Design review: a nanobody against a FadR/GntR family transcriptional regulator

The target is a FadR/GntR family transcriptional regulator from Pseudomonadota; the sequence used may be a single domain of it.

Target sequence: NRGSLSDTVYEALHELITTGAFAENSRLPSENDLALEYKVSRPVLRQALSRLRNEGLVESRQGSGSFVSRRATGSISFG

Starting nanobody sequence: QVQLVESGGGLVQAGGSLRLSCAASGRTSRINDMAWFRQAPGKEREFVAAVEKSGNTEYADSVKGRFTISRDNAKNTVFLQMNSLKPEDTAVYYCAAGPGFLSLRNGMFYAYWGQGTQVTVSS

Every structure and effect below was computed, with the effects read from a structure prediction model's view of the interface, and none has been confirmed by experiment.

1. Step 1 applied two mutations to the starting nanobody, the first incumbent: F101->Y and Y112->G, both in CDR3. Variant F101->Y with Y112->G -> predicted affinity loss. The incumbent stayed. Neither version had a binding pose that could be trusted, so there were no contacts to explain the result, and the two mutations cannot be told apart.

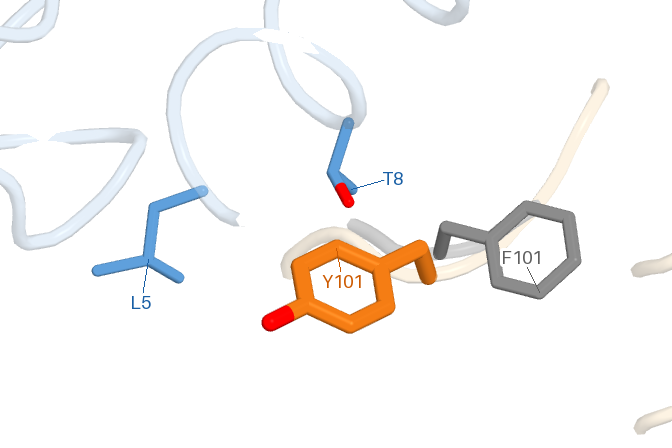
F101->Y, with the old binder laid onto the new pose: old side chain gray, new one orange, target residues L5 and T8 blue. Dashes in these pictures mark polar contacts in a single prediction; the description keeps to bonds found in a majority of the models.

2. Step 2 tried L102->P and S103->A, neighbors in CDR3. Following this pair, binding to the target was predicted to be enhanced, and both mutations were carried forward. The incumbent had offered no reliable pose; now P102 rested against target E37 and Y38, while A103 only grazed E37. A compact, nonpolar proline probably suits the aromatic face of Y38, though the pair was tested only together.

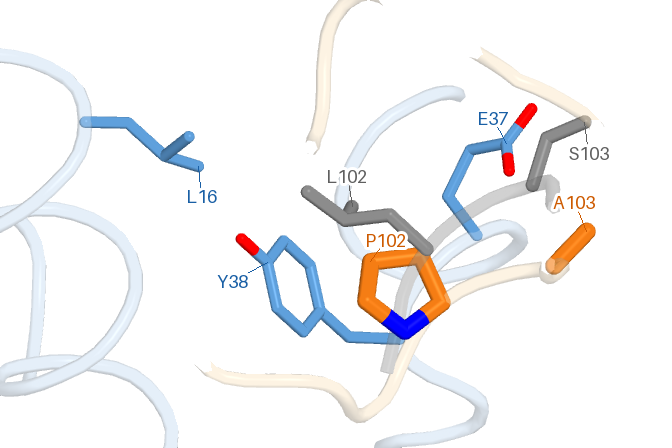
L102->P and S103->A, with target residues L16, E37 and Y38.

3. Step 3 tried A111->G and Y112->N in CDR3. When both are applied, contact with the target should weaken greatly, by the model's estimate, so the incumbent stayed. Its A111 lay against target T19, and its Y112 hydrogen-bonded to E15 while covering part of E15 and T19. The variant had no dependable pose. Asparagine is polar but has no aromatic ring, which may be why it could not stand in for tyrosine; the share due to A111->G is unknown.

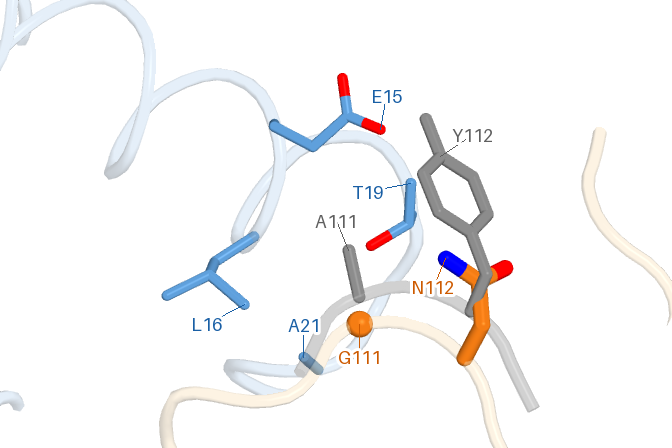
A111->G and Y112->N, with target residues E15, L16, T19 and A21.

4. Step 4 tried R30->L in CDR1 and G100->P in CDR3. Carrying both, the binder was predicted to form an interaction with the target far weaker than the incumbent's, and neither was kept. R30 had made a salt bridge with target E15, whereas G100 had only light contact with A12 and Y38. The reliable pose disappeared. Leucine has no charge to offer E15, a likely part of the loss, but G100->P may have contributed.

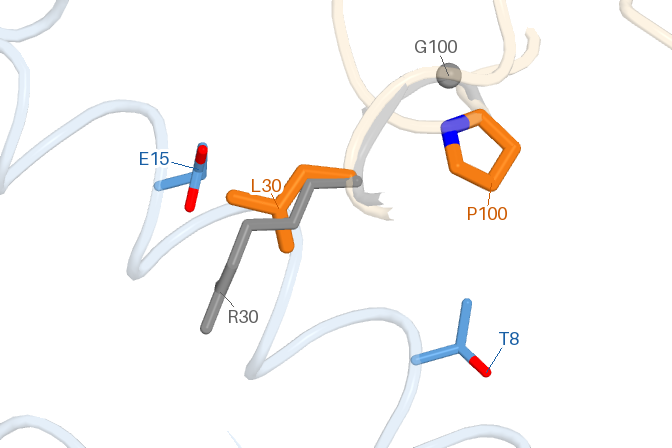
R30->L and G100->P, with the variant laid onto the earlier design's pose and target residues T8 and E15.

5. Step 5 tried F109->H and Y112->I in CDR3. Variant F109->H with Y112->I -> large predicted affinity loss. The incumbent stayed. Its F109 sat among target F22, L34, E37 and Y38, and its Y112 held E15 by a hydrogen bond and lay along T19. Neither replacement had a trustworthy contact. Isoleucine cannot make a side-chain hydrogen bond to E15, and histidine is more polar than the phenylalanine it replaced; either could have done the damage.

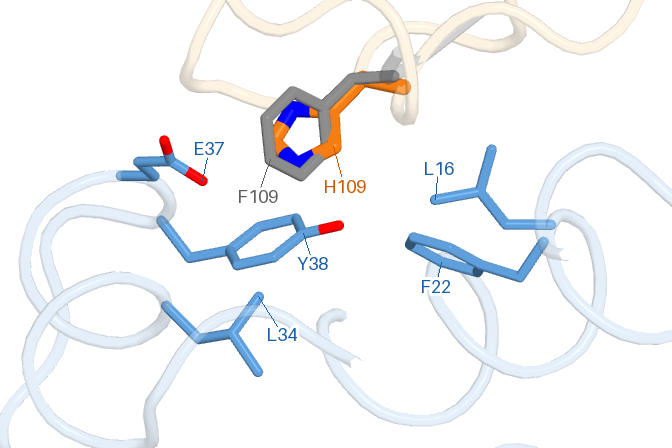
F109->H, with target residues L16, F22, L34, E37 and Y38.

6. Step 6 tried F101->I and F109->L in CDR3. Following this pair, predicted binding to the target was essentially unaltered, and the incumbent stayed. F101 had touched target L5, T8, V9, Y38 and V40; I101 kept only T8 and Y38. L109 kept E37 and Y38 but gave up F22 and L34. Elsewhere, the binder's N106 settled against E37 and A111 left T19. Both new side chains are still nonpolar, which may be why the smaller contact area cost so little.

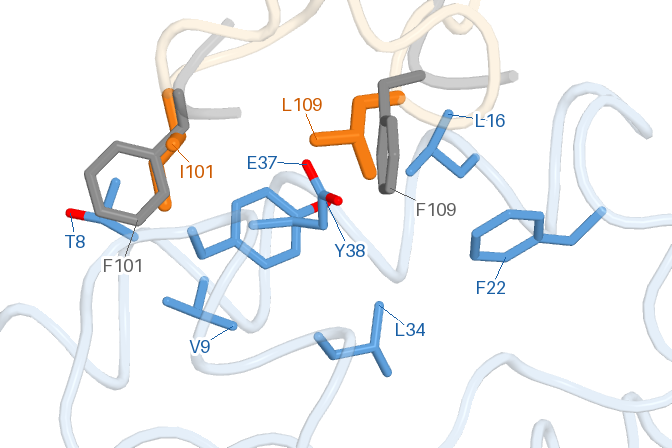
F101->I and F109->L, with target residues T8, V9, L16, F22, L34, E37 and Y38.

7. Step 7 tried R30->Y in CDR1 and F109->Q in CDR3. When both are applied, contact with the target should, on this prediction, weaken severely; the incumbent stayed. R30's salt bridge with target E15 and F109's contacts with F22, L34, E37 and Y38 had no reliable counterpart in the variant. Tyrosine lacks arginine's positive charge, and glutamine puts a polar group where phenylalanine had met nonpolar F22 and L34. The pair does not show which mattered more.

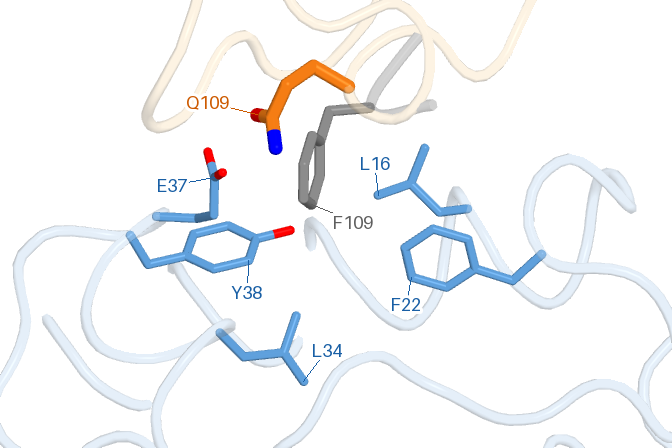
F109->Q, with the variant laid onto the earlier design's pose and target residues L16, F22, L34, E37 and Y38.

8. Step 8 tried Y110->L and Y112->A in CDR3. Carrying both, the binder was predicted to form an interaction with the target much weaker than the incumbent's, so neither was adopted. Y110 had made only slight contact with target L16 and A21, while Y112 had bonded to E15 and covered T19. No dependable pose remained. Alanine has neither the hydroxyl nor the ring of tyrosine, a plausible cause, although Y110->L was not tested separately.

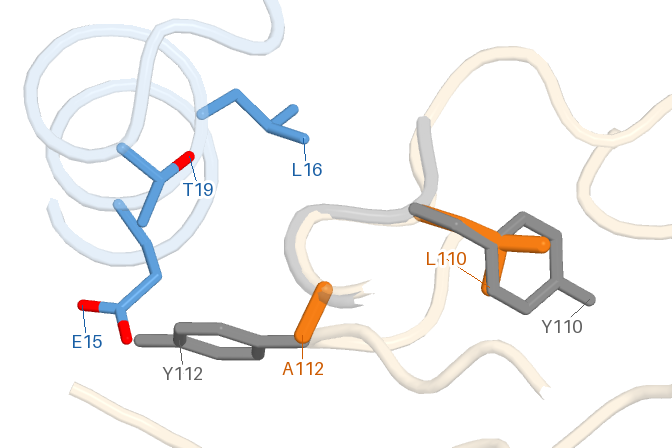
Y110->L and Y112->A, with the variant laid onto the earlier design's pose and target residues E15, L16 and T19.

9. Step 9 tried P102->S and N106->Y in CDR3. Variant P102->S with N106->Y -> predicted affinity at parity. The incumbent stayed. S102 kept its contact with target Y38 but lost E37, while Y106 lay firmly against E37, which N106 had only brushed. F109 also let go of L34. The larger aromatic side chain at 106 may have made up for what serine gave away.

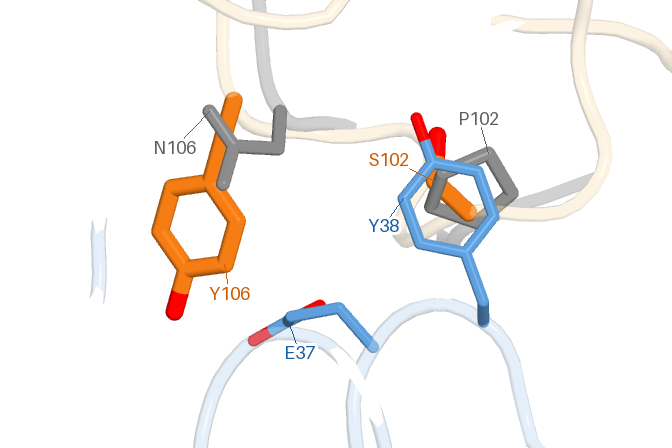
P102->S and N106->Y, with target residues E37 and Y38.

10. Step 10 tried F109->L and Y110->G in CDR3. Following this pair, predicted binding to the target was greatly reduced, and the incumbent stayed. F109's contacts with target F22, L34, E37 and Y38, and Y110's light touch on L16 and A21, were no longer reliably placed. Leucine at 109 had been tolerated beside F101->I in step 6, so suspicion leans toward Y110->G, which removes a whole side chain, but the different pairings leave this open.

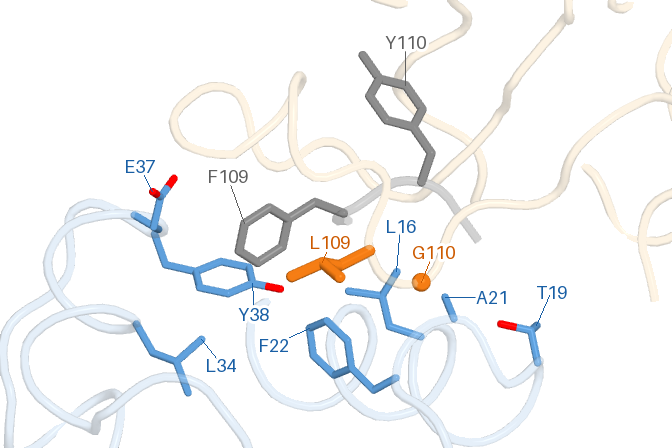
F109->L and Y110->G, with the variant laid onto the earlier design's pose and target residues L16, T19, A21, F22, L34, E37 and Y38.

11. Step 11 tried G100->Y and F101->I in CDR3. When both are applied, contact with the target should strengthen, according to the model, and both were carried forward. Y100 lay against target T8 and Y38, and its side chain hydrogen-bonded to the backbone of Y38; G100 had barely reached the surface. I101 lost the steady contacts F101 had made. P99 left L16, F109 left L34, and A111 moved from T19 to L16. Tyrosine's ring and hydroxyl probably outweighed these losses.

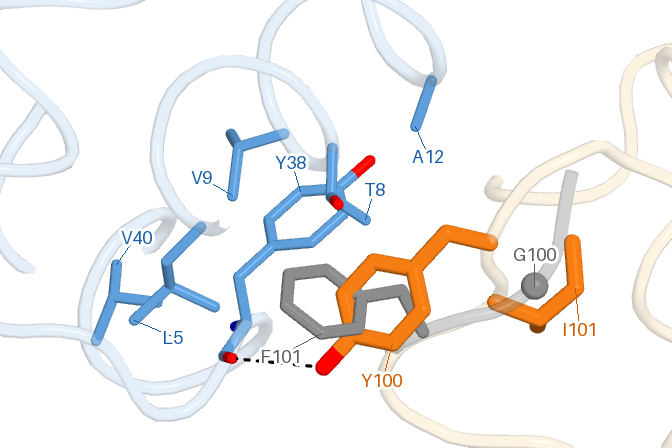
G100->Y and F101->I, with target residues L5, T8, V9, A12, Y38 and V40.

12. Step 12 tried D33->N in CDR1 and G107->S in CDR3. Carrying both, the binder was predicted to form an interaction with the target stronger than the incumbent's, and both were carried forward. Neither position had steady target contact before or after, so the contacts give no direct explanation. Changes appeared elsewhere: P99 returned to target L16 and I101 gained E37 and Y38, while Y100 left Y38 and A111 left E15 and L16.

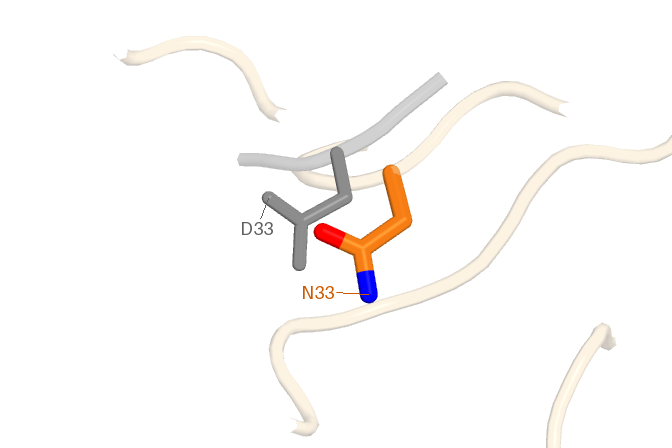
D33->N, with no target residue close enough to be drawn.

13. Step 13 tried Y100->F and Y112->F in CDR3. Variant Y100->F with Y112->F -> predicted affinity loss. The incumbent stayed. Both rings kept their places, F100 against target T8 and F112 against T19, but the hydrogen bond from position 112 to E15 was gone. Phenylalanine differs from tyrosine only by the missing hydroxyl, so that lost bond is the likeliest reason.

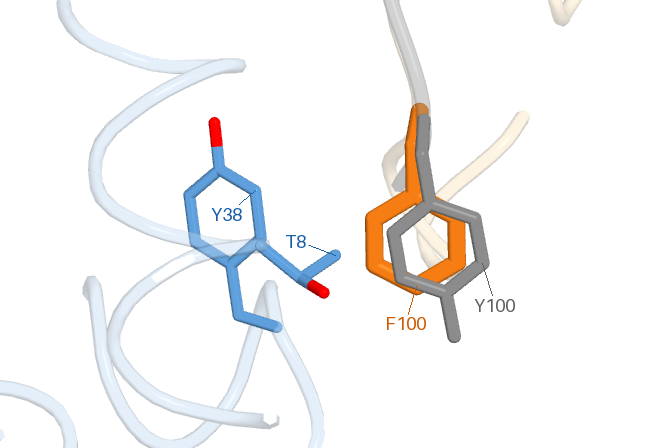
Y100->F, with target residues T8 and Y38.

14. Step 14 tried P99->L and P102->G in CDR3. Following this pair, predicted binding to the target was sharply reduced, and the incumbent stayed. L99 held target A12 and E15 but lost L16; G102 only skimmed Y38 and K39, where P102 had rested. Y100 gained L5 and Y38, and A111 gained E15, but R30 lost E15 and I101 lost E37 and Y38. Glycine has no side chain with which to cover Y38, a probable contributor.

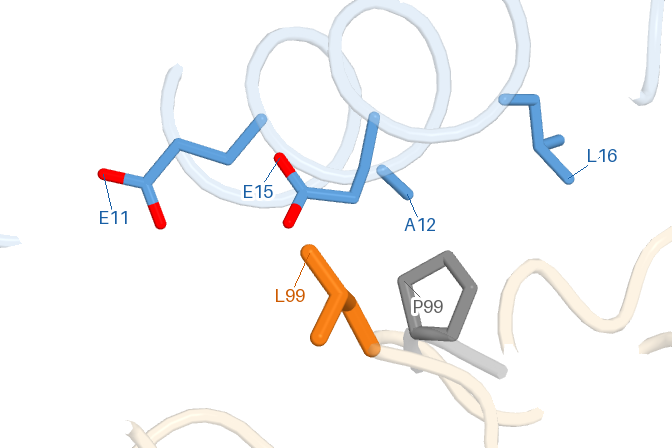
P99->L, with target residues E11, A12, E15 and L16.

15. Step 15 tried P102->Y and A111->D in CDR3. When both are applied, contact with the target should, by prediction, weaken drastically; the incumbent stayed. P102 had lain against target Y38 and K39, and A111 against T19. Neither replacement had a reliable contact. Aspartate brings a negative charge to a region that includes target E15, which may repel it, but the bulkier tyrosine could equally be at fault.

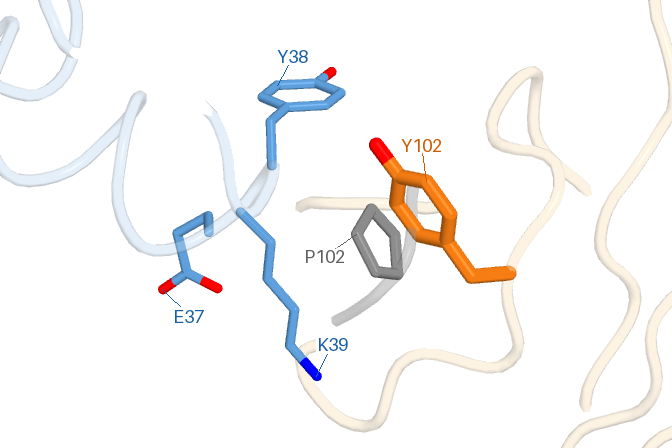
P102->Y, with the variant laid onto the earlier design's pose and target residues E37, Y38 and K39.

16. Step 16 tried Y100->A and F109->R in CDR3. Carrying both, the binder was predicted to form an interaction with the target far weaker than the incumbent's, and neither was adopted. A100 merely grazed target T8 and Y38. R109 kept F22 and gained a salt bridge with E37, but lost L16, L34 and Y38. I101 traded E37 for A12, and M108 left P29. One new charge pair apparently did not repay the lost nonpolar and aromatic contact.

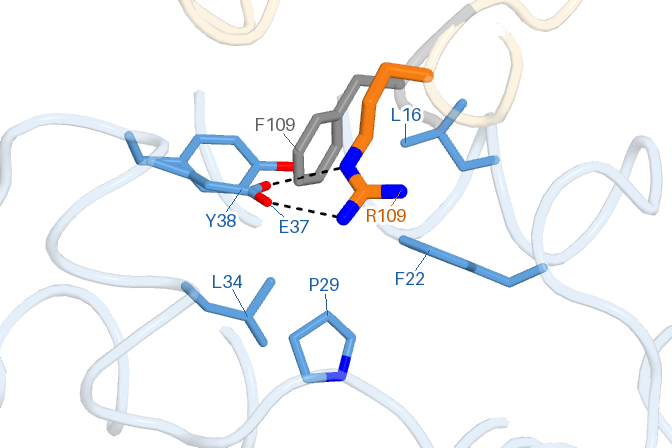
F109->R, with target residues L16, F22, P29, L34, E37 and Y38.

The incumbent from step 12 therefore finished as the overall best, carrying D33->N, G100->Y, F101->I, L102->P, S103->A and G107->S. It was predicted to bind far better than the starting nanobody, with moderate confidence in the modelled interface.

Final nanobody sequence: QVQLVESGGGLVQAGGSLRLSCAASGRTSRINNMAWFRQAPGKEREFVAAVEKSGNTEYADSVKGRFTISRDNAKNTVFLQMNSLKPEDTAVYYCAAGPYIPALRNSMFYAYWGQGTQVTVSS

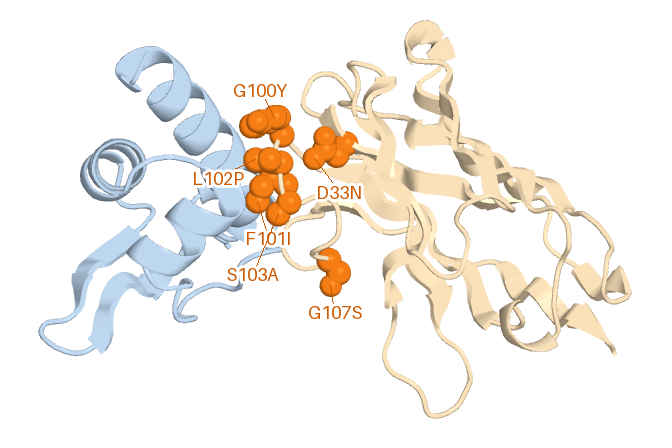
The whole final complex, target pale blue and binder pale orange, with the side chains that differ from the start as orange spheres.

For this target, the predictions favor a binder that presses a mostly nonpolar CDR3 against the surface and adds a few well-placed polar contacts. Position 109 wants a large nonpolar side chain, best phenylalanine, among target L16, F22, L34, E37 and Y38. Histidine, glutamine and arginine there all came with large predicted losses; leucine held parity once and failed once, with different partners. Position 112 favors tyrosine, which pairs a hydrogen bond to E15 with contact to T19. All five replacements came with losses, and phenylalanine's was milder than those of asparagine, isoleucine and alanine.

Position 100 favors tyrosine against T8, and position 30 favors arginine near acidic E15. Position 102 seems to want something compact beside Y38: proline was kept and serine held parity, while glycine and tyrosine appeared in large losses. Proline at 99 and small alanine at 111 also look worth keeping. Isoleucine at 101 is acceptable, and asparagine at 106 can hydrogen-bond to E37, though tyrosine there held parity.

What to avoid is polar or charged replacement of F109, loss of the hydroxyl at 112, loss of the positive charge at 30, and an acid at 111. Every step changed two positions at once, so these preferences are firmest where several different pairings agree, as at 109 and 112. The benefit linked to N33 and S107 remains unexplained, and testing each alone would be informative.